Shaping a minibinder against a Pseudomonas NIPSNAP protein

A lone tryptophan sits among the alanines of a largely helical patch on our target, a NIPSNAP family protein from Pseudomonas. Facing that patch is a three-helix minibinder of 76 residues. Every structure and effect described here comes from computation, not experiment.

The target: MAGLKTTLLAFHLMTFAGLFMPSLTAHASPVETTVPAKKQDAVYQLRIYEIFETNKAAFHERFRDHAMRIMTRYGFDIIALWETKTDQRTEFVYLIKWPDANVMRQGWEKLMADQEWSAIKAKSAAEHGAMVGEIQEKVMTLTDYSLIPTGLPRP

The starting binder: NEEIEKLIKEFFEILEKAMKTKNPKEKQKLAQELMEIYEEAEEEHHHHHHHHHSSSSKMEKLLPKMLAIALALLHD

Co-folded model of the target and the binder:
């Protein structure tokens, strides 16, 4: 005579009944569909400069002591600045936050037209040679899950 | 004037104009002209001196500075 496990079946059905009761309270509730508000228009501009070991001290001096203050004049919000070295080259990398692409375009136009900056660039290039090689750029927007990059407080 | 020296004179005349203008579009145009003048001067120097190894050390020092200036105004 085959022994049947019918007692376990009854216990199984009681477990299912417990699960259905909580589901009934949720069955008619409309699911609020939230569409995220239009994402911020802020853009982040990553600039990657090839720089050279032979004259990078002059490059950093120019950037630190002149470029940053002139850039601030035209709304550049510099978040961070890095140097990195690969097997192929040394790079200077910096990240700029802009409220939108139009402000970015106008800021760069004004910077490139600035007479003080133009004079500093011409003088340093004549004295030290080319200090910047290839320039790569990425213009980016935050993902929905990104943390918001901010600059460090300045003294 | 010799061909290359005329180009060098033109380069520095255009540079003076580029330094003085406050118009962003004019400054960019003048910086592009500096690059074009440099490229012509480099090509003339290359054709005249490459195969002869004559020492034109003045040009070998000046042409890199012209390039560095043009690049700095265009891109730095």
């Amino acid at each position: 005579m085959a022994g049947l496990k019918t007692t376990l079946l009854a216990f199984h059905l009681m477990t299912f009944a417990g699960l259905f009761m909580p589901s009934l309270t949720a069955h008619a509730s409309p699911v609020e569909t939230t569409v995220p508000a239009k994402k911020q228009d802020a853009v982040y501009q990553l600039r990657i400069y090839e720089i050279f070991e032979t004259n990078k001290a002059a490059f950093h001096e120019r950037f630190r002591d002149h470029a940053m203050r002139i850039m601030t004049r035209y709304g550049f919000d510099i978040i961070a600045l890095w140097e990195t070295k690969t097997d192929q080259r040394t790079e200077f990398v910096y990240l700029i936050k802009w409220p939108d692409a139009n402000v970015m375009r106008q800021g760069w136009e004004k910077l490139m037209a600035d007479q003080e900056w133009s004079a500093i660039k011409a003088k340093s290039a004549a004295e030290h040679g080319a200090m910047v090689g290839e320039i790569q750029e990425k213009v980016m927007t935050l993902t929905d899950y990104s943390l918001i990059p901010t600059g460090l407080p300045r003294p | 004037n010799e061909e290359i020296e005329k180009l060098i004179k033109e380069f520095f005349e255009i540079l003076e104009k580029a330094m003085k203008t406050k118009n962003p579009k004019e400054k960019q145009k003048l910086a592009q002209e500096l690059m074009e003048i440099y490229e012509e001067a480099e090509e003339e120097h290359h054709h005249h001196h490459h195969h002869h190894h004559s020492s034109s050390s003045k040009m070998e020092k000046l042409l890199p500075k012209m390039l560095a200036i043009a690049l700095a105004l265009l891109h730095d």

At the outset, the binder's first two helices meet the target between Glu109 and Ala122. Its third helix runs along the target from Ser118 to Ala130, and its last residue, Asp76, forms a salt bridge with the target's Arg62. Each candidate swaps side chains in the template, the best design so far, and is compared with it.

The M19I mutation greatly boosts predicted affinity. In the binder's first helix, Met19 lies against the target's Ser118, Ala119 and Ala122. The shorter, branched isoleucine keeps Ser118 and Ala119, while the binder's Ile69 picks up Ala122 and Ala125. The binder's Lys20 and Lys22 lose their hold on the target's Gln115. A compact residue here may let the third helix settle closer. This candidate becomes the template.

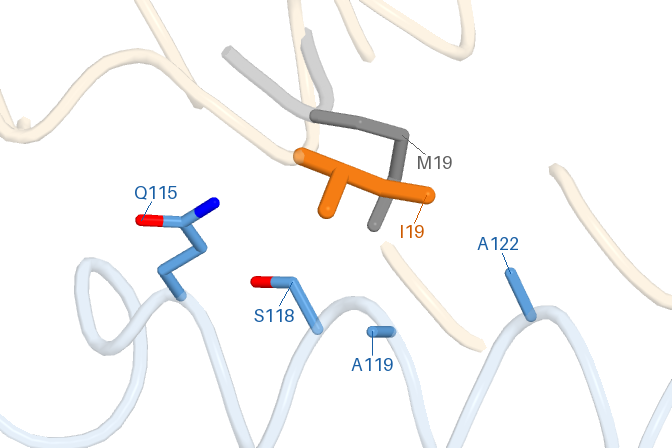
M19I beside the target's Ser118, Ala119 and Ala122, with the old side chain gray, the new one orange and target residues blue. These views use one predicted model apiece and draw its polar contacts as dashes; only those that persist from model to model count as bonds in the text.

The L73Y variant's predicted grip is much looser than before. Leu73, in the binder's third helix, rests on the target's Ser118. Tyrosine adds a hydrogen bond to that serine's backbone and reaches the target's Ala122, but the binder shifts, losing contacts with Ala113, Ala125 and Ala130. The ring seems to cost more packing than its new bond repays.

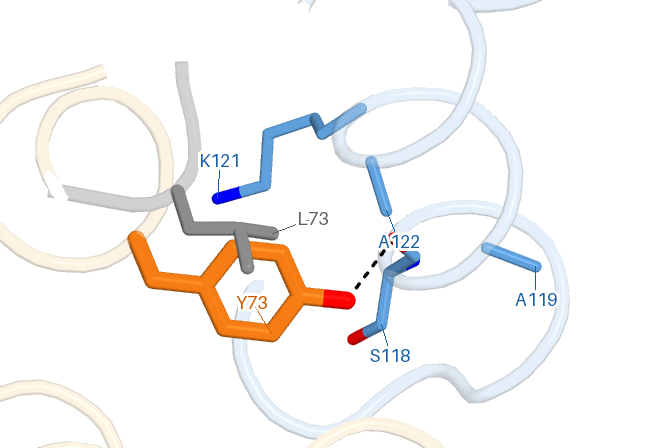
L73Y with the target's Ser118, Lys121 and Ala122.

Together, I19P and A68R likely disfavor complex formation strongly, and no reliable binding arrangement emerges. Proline could disrupt the first helix where Ile19 touches the target. Arginine brings length and charge where the binder's Ala68 nestles against the target's Ala125, Gly129 and Ala130. Either could be responsible.

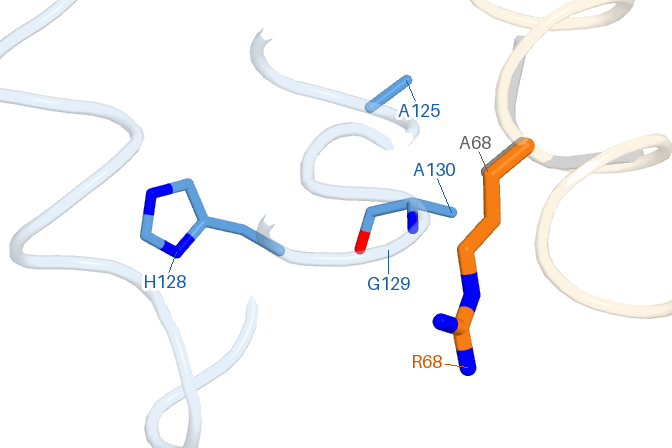
A68R, overlaid on the template's pose, near the target's Ala125, Gly129 and Ala130.

The A72G mutation severely compromises predicted affinity, leaving the binder's placement uncertain. Ala72, in the third helix, lies against the target's Lys121 and shares a backbone hydrogen bond with it. Glycine removes the methyl group and tends to loosen helices, so both the packing and the bond's geometry may suffer.

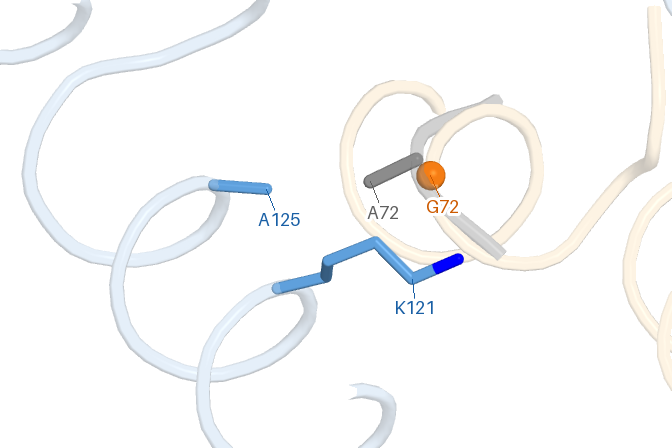
A72G, overlaid on the template's pose, by the target's Lys121 and Ala125.

With K20V and L73I, the modelled grip is far looser, and the complex has no dependable structure. The binder's Lys20 only grazes the target's Gln115, while Leu73 sits on Ser118. Both replacements branch close to the backbone, which helices often tolerate poorly, but their effects cannot be separated.

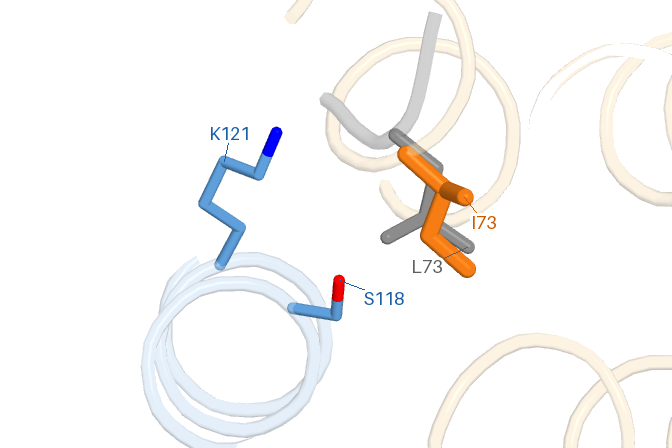
L73I, overlaid on the template's pose, by the target's Ser118 and Lys121.

A68F likely works strongly against complex formation, and the binder finds no convincing position. This swap comes alone, so the loss belongs to position 68. The target's Ala125, Gly129 and Ala130 have little or no side chain and let the helix come very close, probably too close for a phenyl ring.

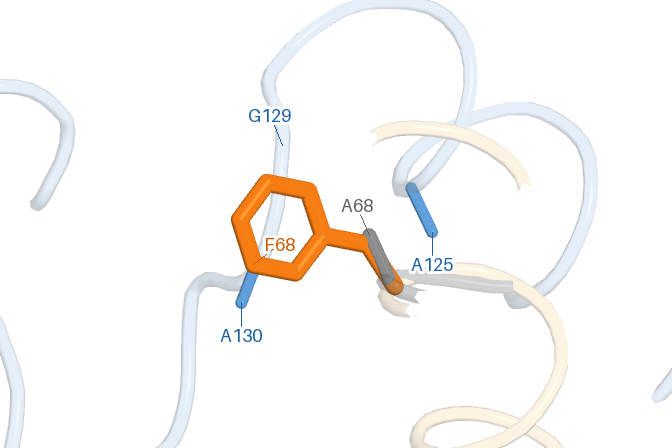
A68F, overlaid on the template's pose, against the target's Ala125, Gly129 and Ala130.

The A68N and L71V pair sharply lowers predicted affinity. Asparagine keeps the target's Ala125 and Gly129 but loses Ala130, and valine gives up Leu71's contact with the target's Leu4. The binder shifts, its His75 gaining a hydrogen bond to the backbone of the target's Gly133 as packing on Arg62 and between Ile69 and Ala125 lapses. Crowding at 68 would fit the earlier candidates, though the shorter residue at 71 may contribute.

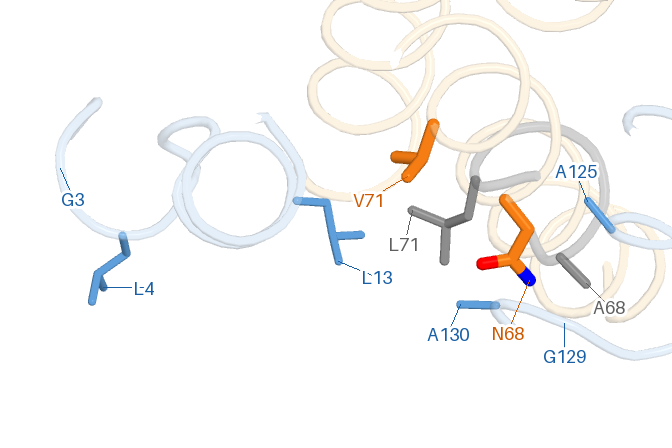
A68N and L71V with the target's Leu4, Ala125, Gly129 and Ala130.

The variant with K22N and L62A has a tighter predicted grip than before. Binder position 22, in the loop after the first helix, brushes the target's Ala113 and Gln115 as either lysine or asparagine. Binder position 62, in the third helix, makes no lasting target contact either way. Elsewhere, Ile69 slips off the target's Ala125, and Asp76 no longer packs against Arg62, though their salt bridge remains. The contacts do not explain the gain. Both swaps enter the template.

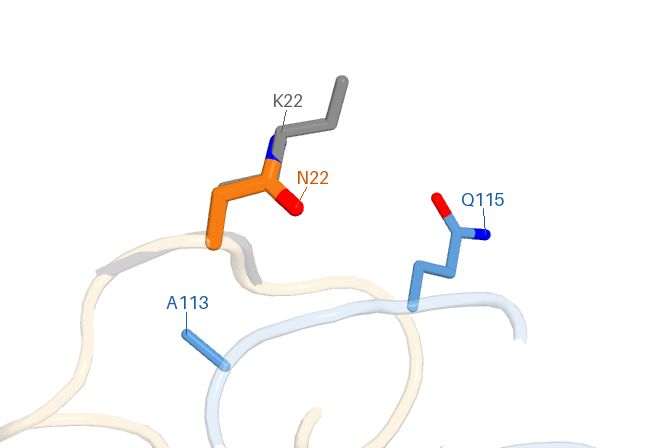
K22N near the target's Ala113 and Gln115.

F12E likely leaves complex formation about the same. Neither phenylalanine nor glutamate at this spot in the binder's first helix touches the target consistently, which may be why such a drastic change in chemistry passes unnoticed. The template keeps Phe12.

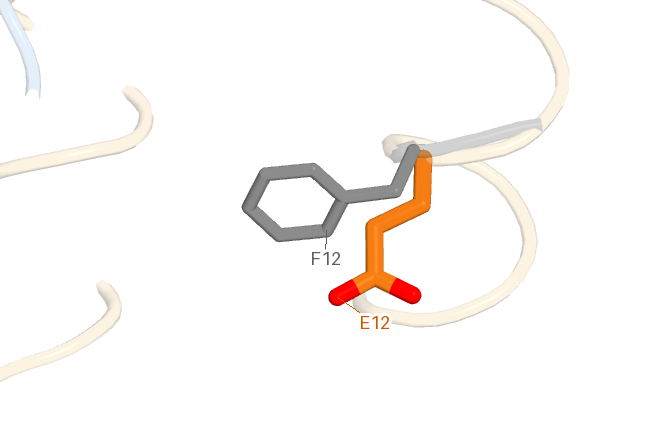
F12E, with no target residue close enough to draw.

The K27Q and L74V mutations compromise predicted affinity. In the template, Lys27 of the second helix lies against the target's Met112 and Ala113, and hydrogen bonds to Ser118 and the Ala113 backbone. Glutamine keeps the packing but loses the bonds, while position 74 stays at the fringe, near the target's Met112. New contacts with the target's Gln115, Lys121 and Arg62 do not compensate. The lost bonds are a plausible cause, though neither swap is tested alone.

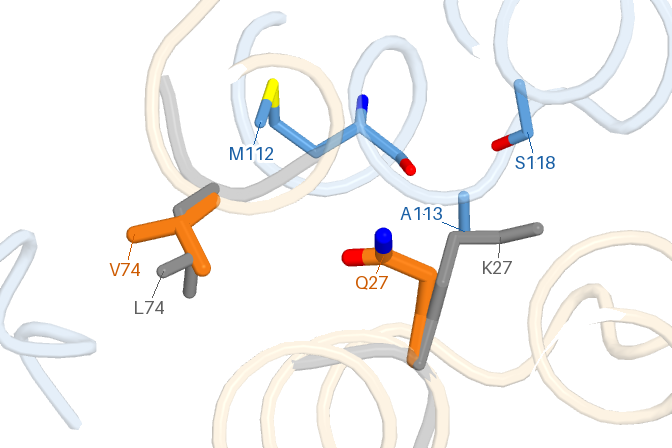
K27Q and L74V with the target's Met112, Ala113 and Ser118, the old binder overlaid on the new pose.

The modelled grip of the I69V and L74F variant is much looser. In the third helix, valine keeps Ile69's contacts with the target's Ala122 and Ala126 and adds Ala125. Phenylalanine, like Leu74, just skims the target's Met112. These contacts offer no clear reason for the drop.

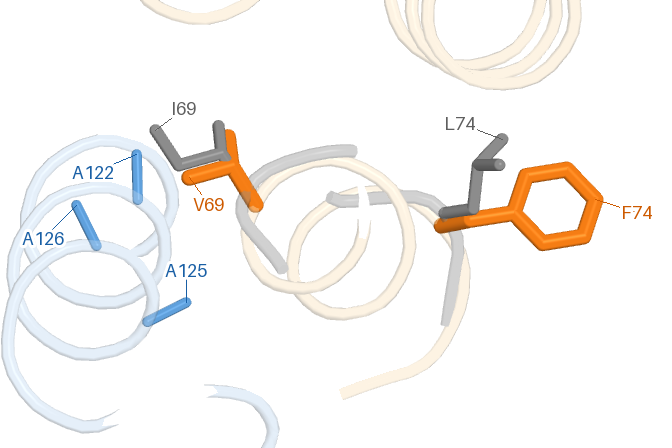
I69V and L74F, with the target's Ala122, Ala125 and Ala126.

K27N with A72V likely disfavors complex formation by a wide margin, yielding no trustworthy arrangement. Asparagine may be too short for Lys27's hydrogen bonds, and valine may crowd the target's Lys121. Given the glycine result, position 72 could need something just the size of alanine, although this pair cannot establish that.

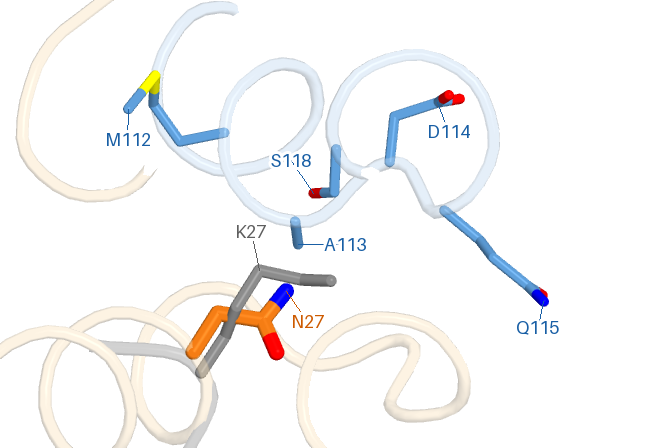
K27N, overlaid on the template's pose, near the target's Met112, Ala113 and Ser118.

The I19M and I69M mutations cut predicted affinity steeply, and the binder's position becomes uncertain. Long, flexible methionines replace the isoleucines that cover the target's Ser118, Ala119, Ala122 and Ala126. Undoing the earlier gain at 19 probably hurts, so the effect at 69 remains unknown.

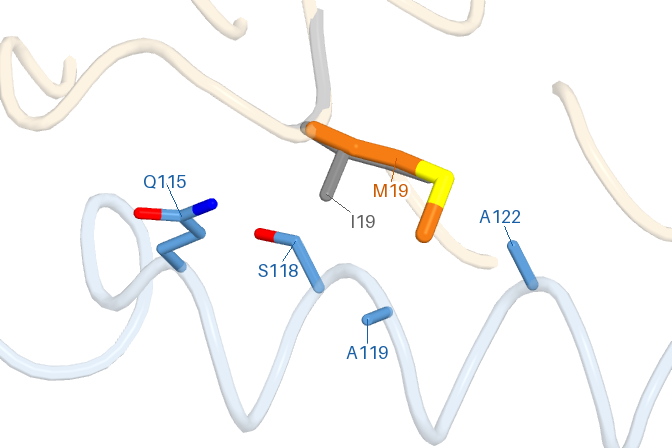
I19M, overlaid on the template's pose, by the target's Ser118, Ala119 and Ala122.

The K20E variant's predicted grip is about as tight as before. Either side chain only brushes the target's Gln115, so the charge at this edge seems to matter little. The binder's Asp76 regains packing on Arg62, while Lys27 loses Met112. The template stays.

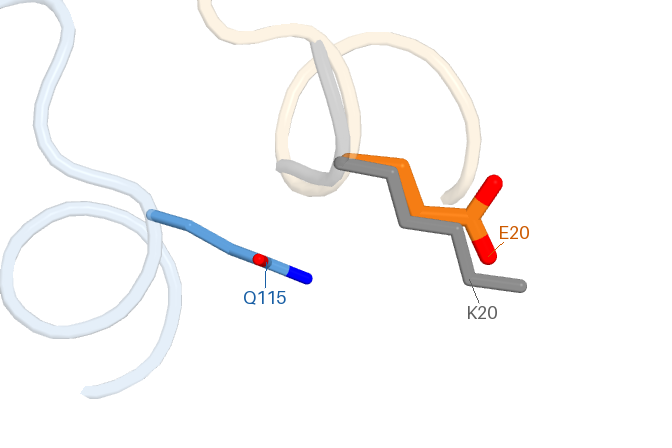
K20E beside the target's Gln115.

K58R likely leaves complex formation largely unaffected. The swap preserves a positive charge in the binder's third helix, and neither residue has a persistent target contact. It is not carried forward.

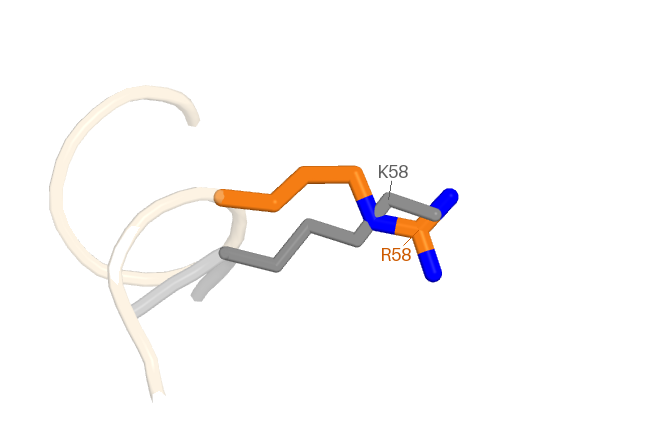
K58R, with no target residue near enough to show.

The K27V and K65W mutations badly compromise predicted affinity, with no credible placement for the binder. Valine cannot make Lys27's side-chain hydrogen bonds, and tryptophan puts a large ring where the third helix's Lys65 rests on the target's Ala126. Either change might unsettle the interface.

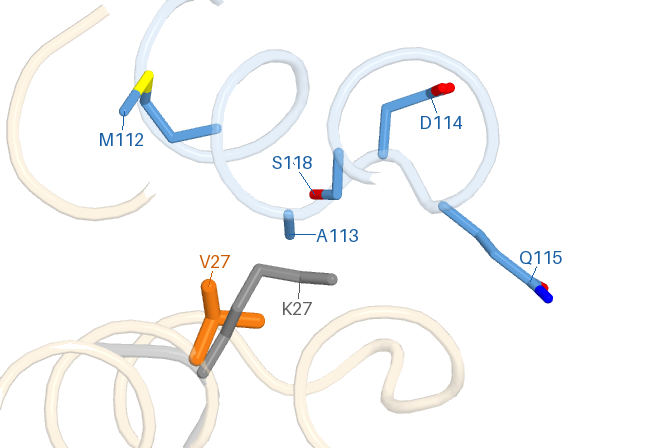
K27V, overlaid on the template's pose, near the target's Met112, Ala113 and Ser118.

The best design carries M19I, K22N and L62A. It is predicted to bind far better than the starting binder, with a confidently modelled interface.

Its sequence: NEEIEKLIKEFFEILEKAIKTNNPKEKQKLAQELMEIYEEAEEEHHHHHHHHHSSSSKMEKALPKMLAIALALLHD

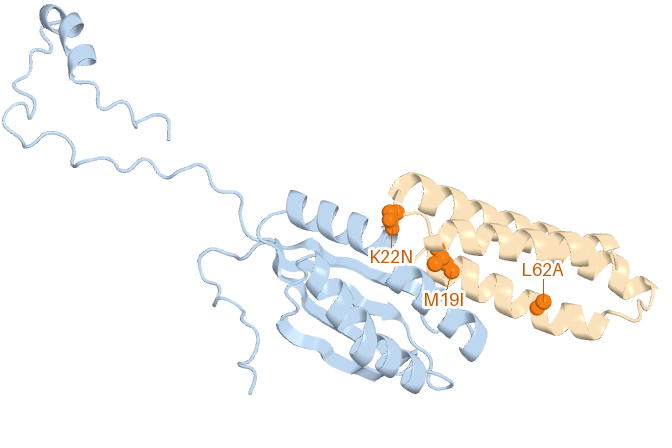
The final complex, with the target pale blue, the binder pale orange and side chains that differ from the start as orange spheres.

What the predictions favor is a close fit against the target's small residues. The binder's third helix supplies much of it, with alanine at 68 against Ala125, Gly129 and Ala130, alanine at 72 against Lys121, and compact hydrophobic side chains in Ile69 and Leu73. Isoleucine outperforms methionine at binder position 19, over the target's Ser118 and Ala119. Lysine appears to suit position 27, reaching Ser118 and the Ala113 backbone, although it is only ever replaced alongside another swap. The binder's Pro24, Lys65, His75 and Asp76 complete the modelled interface, the last pairing its charge with the target's Arg62.

The predictions argue against aromatic rings at binder positions 68 and 73 and glycine at 72, and, less directly, against shortening Lys27. Asn22 and Ala62 are favored as a pair, while positions 12, 20 and 58 tolerate the swaps tried.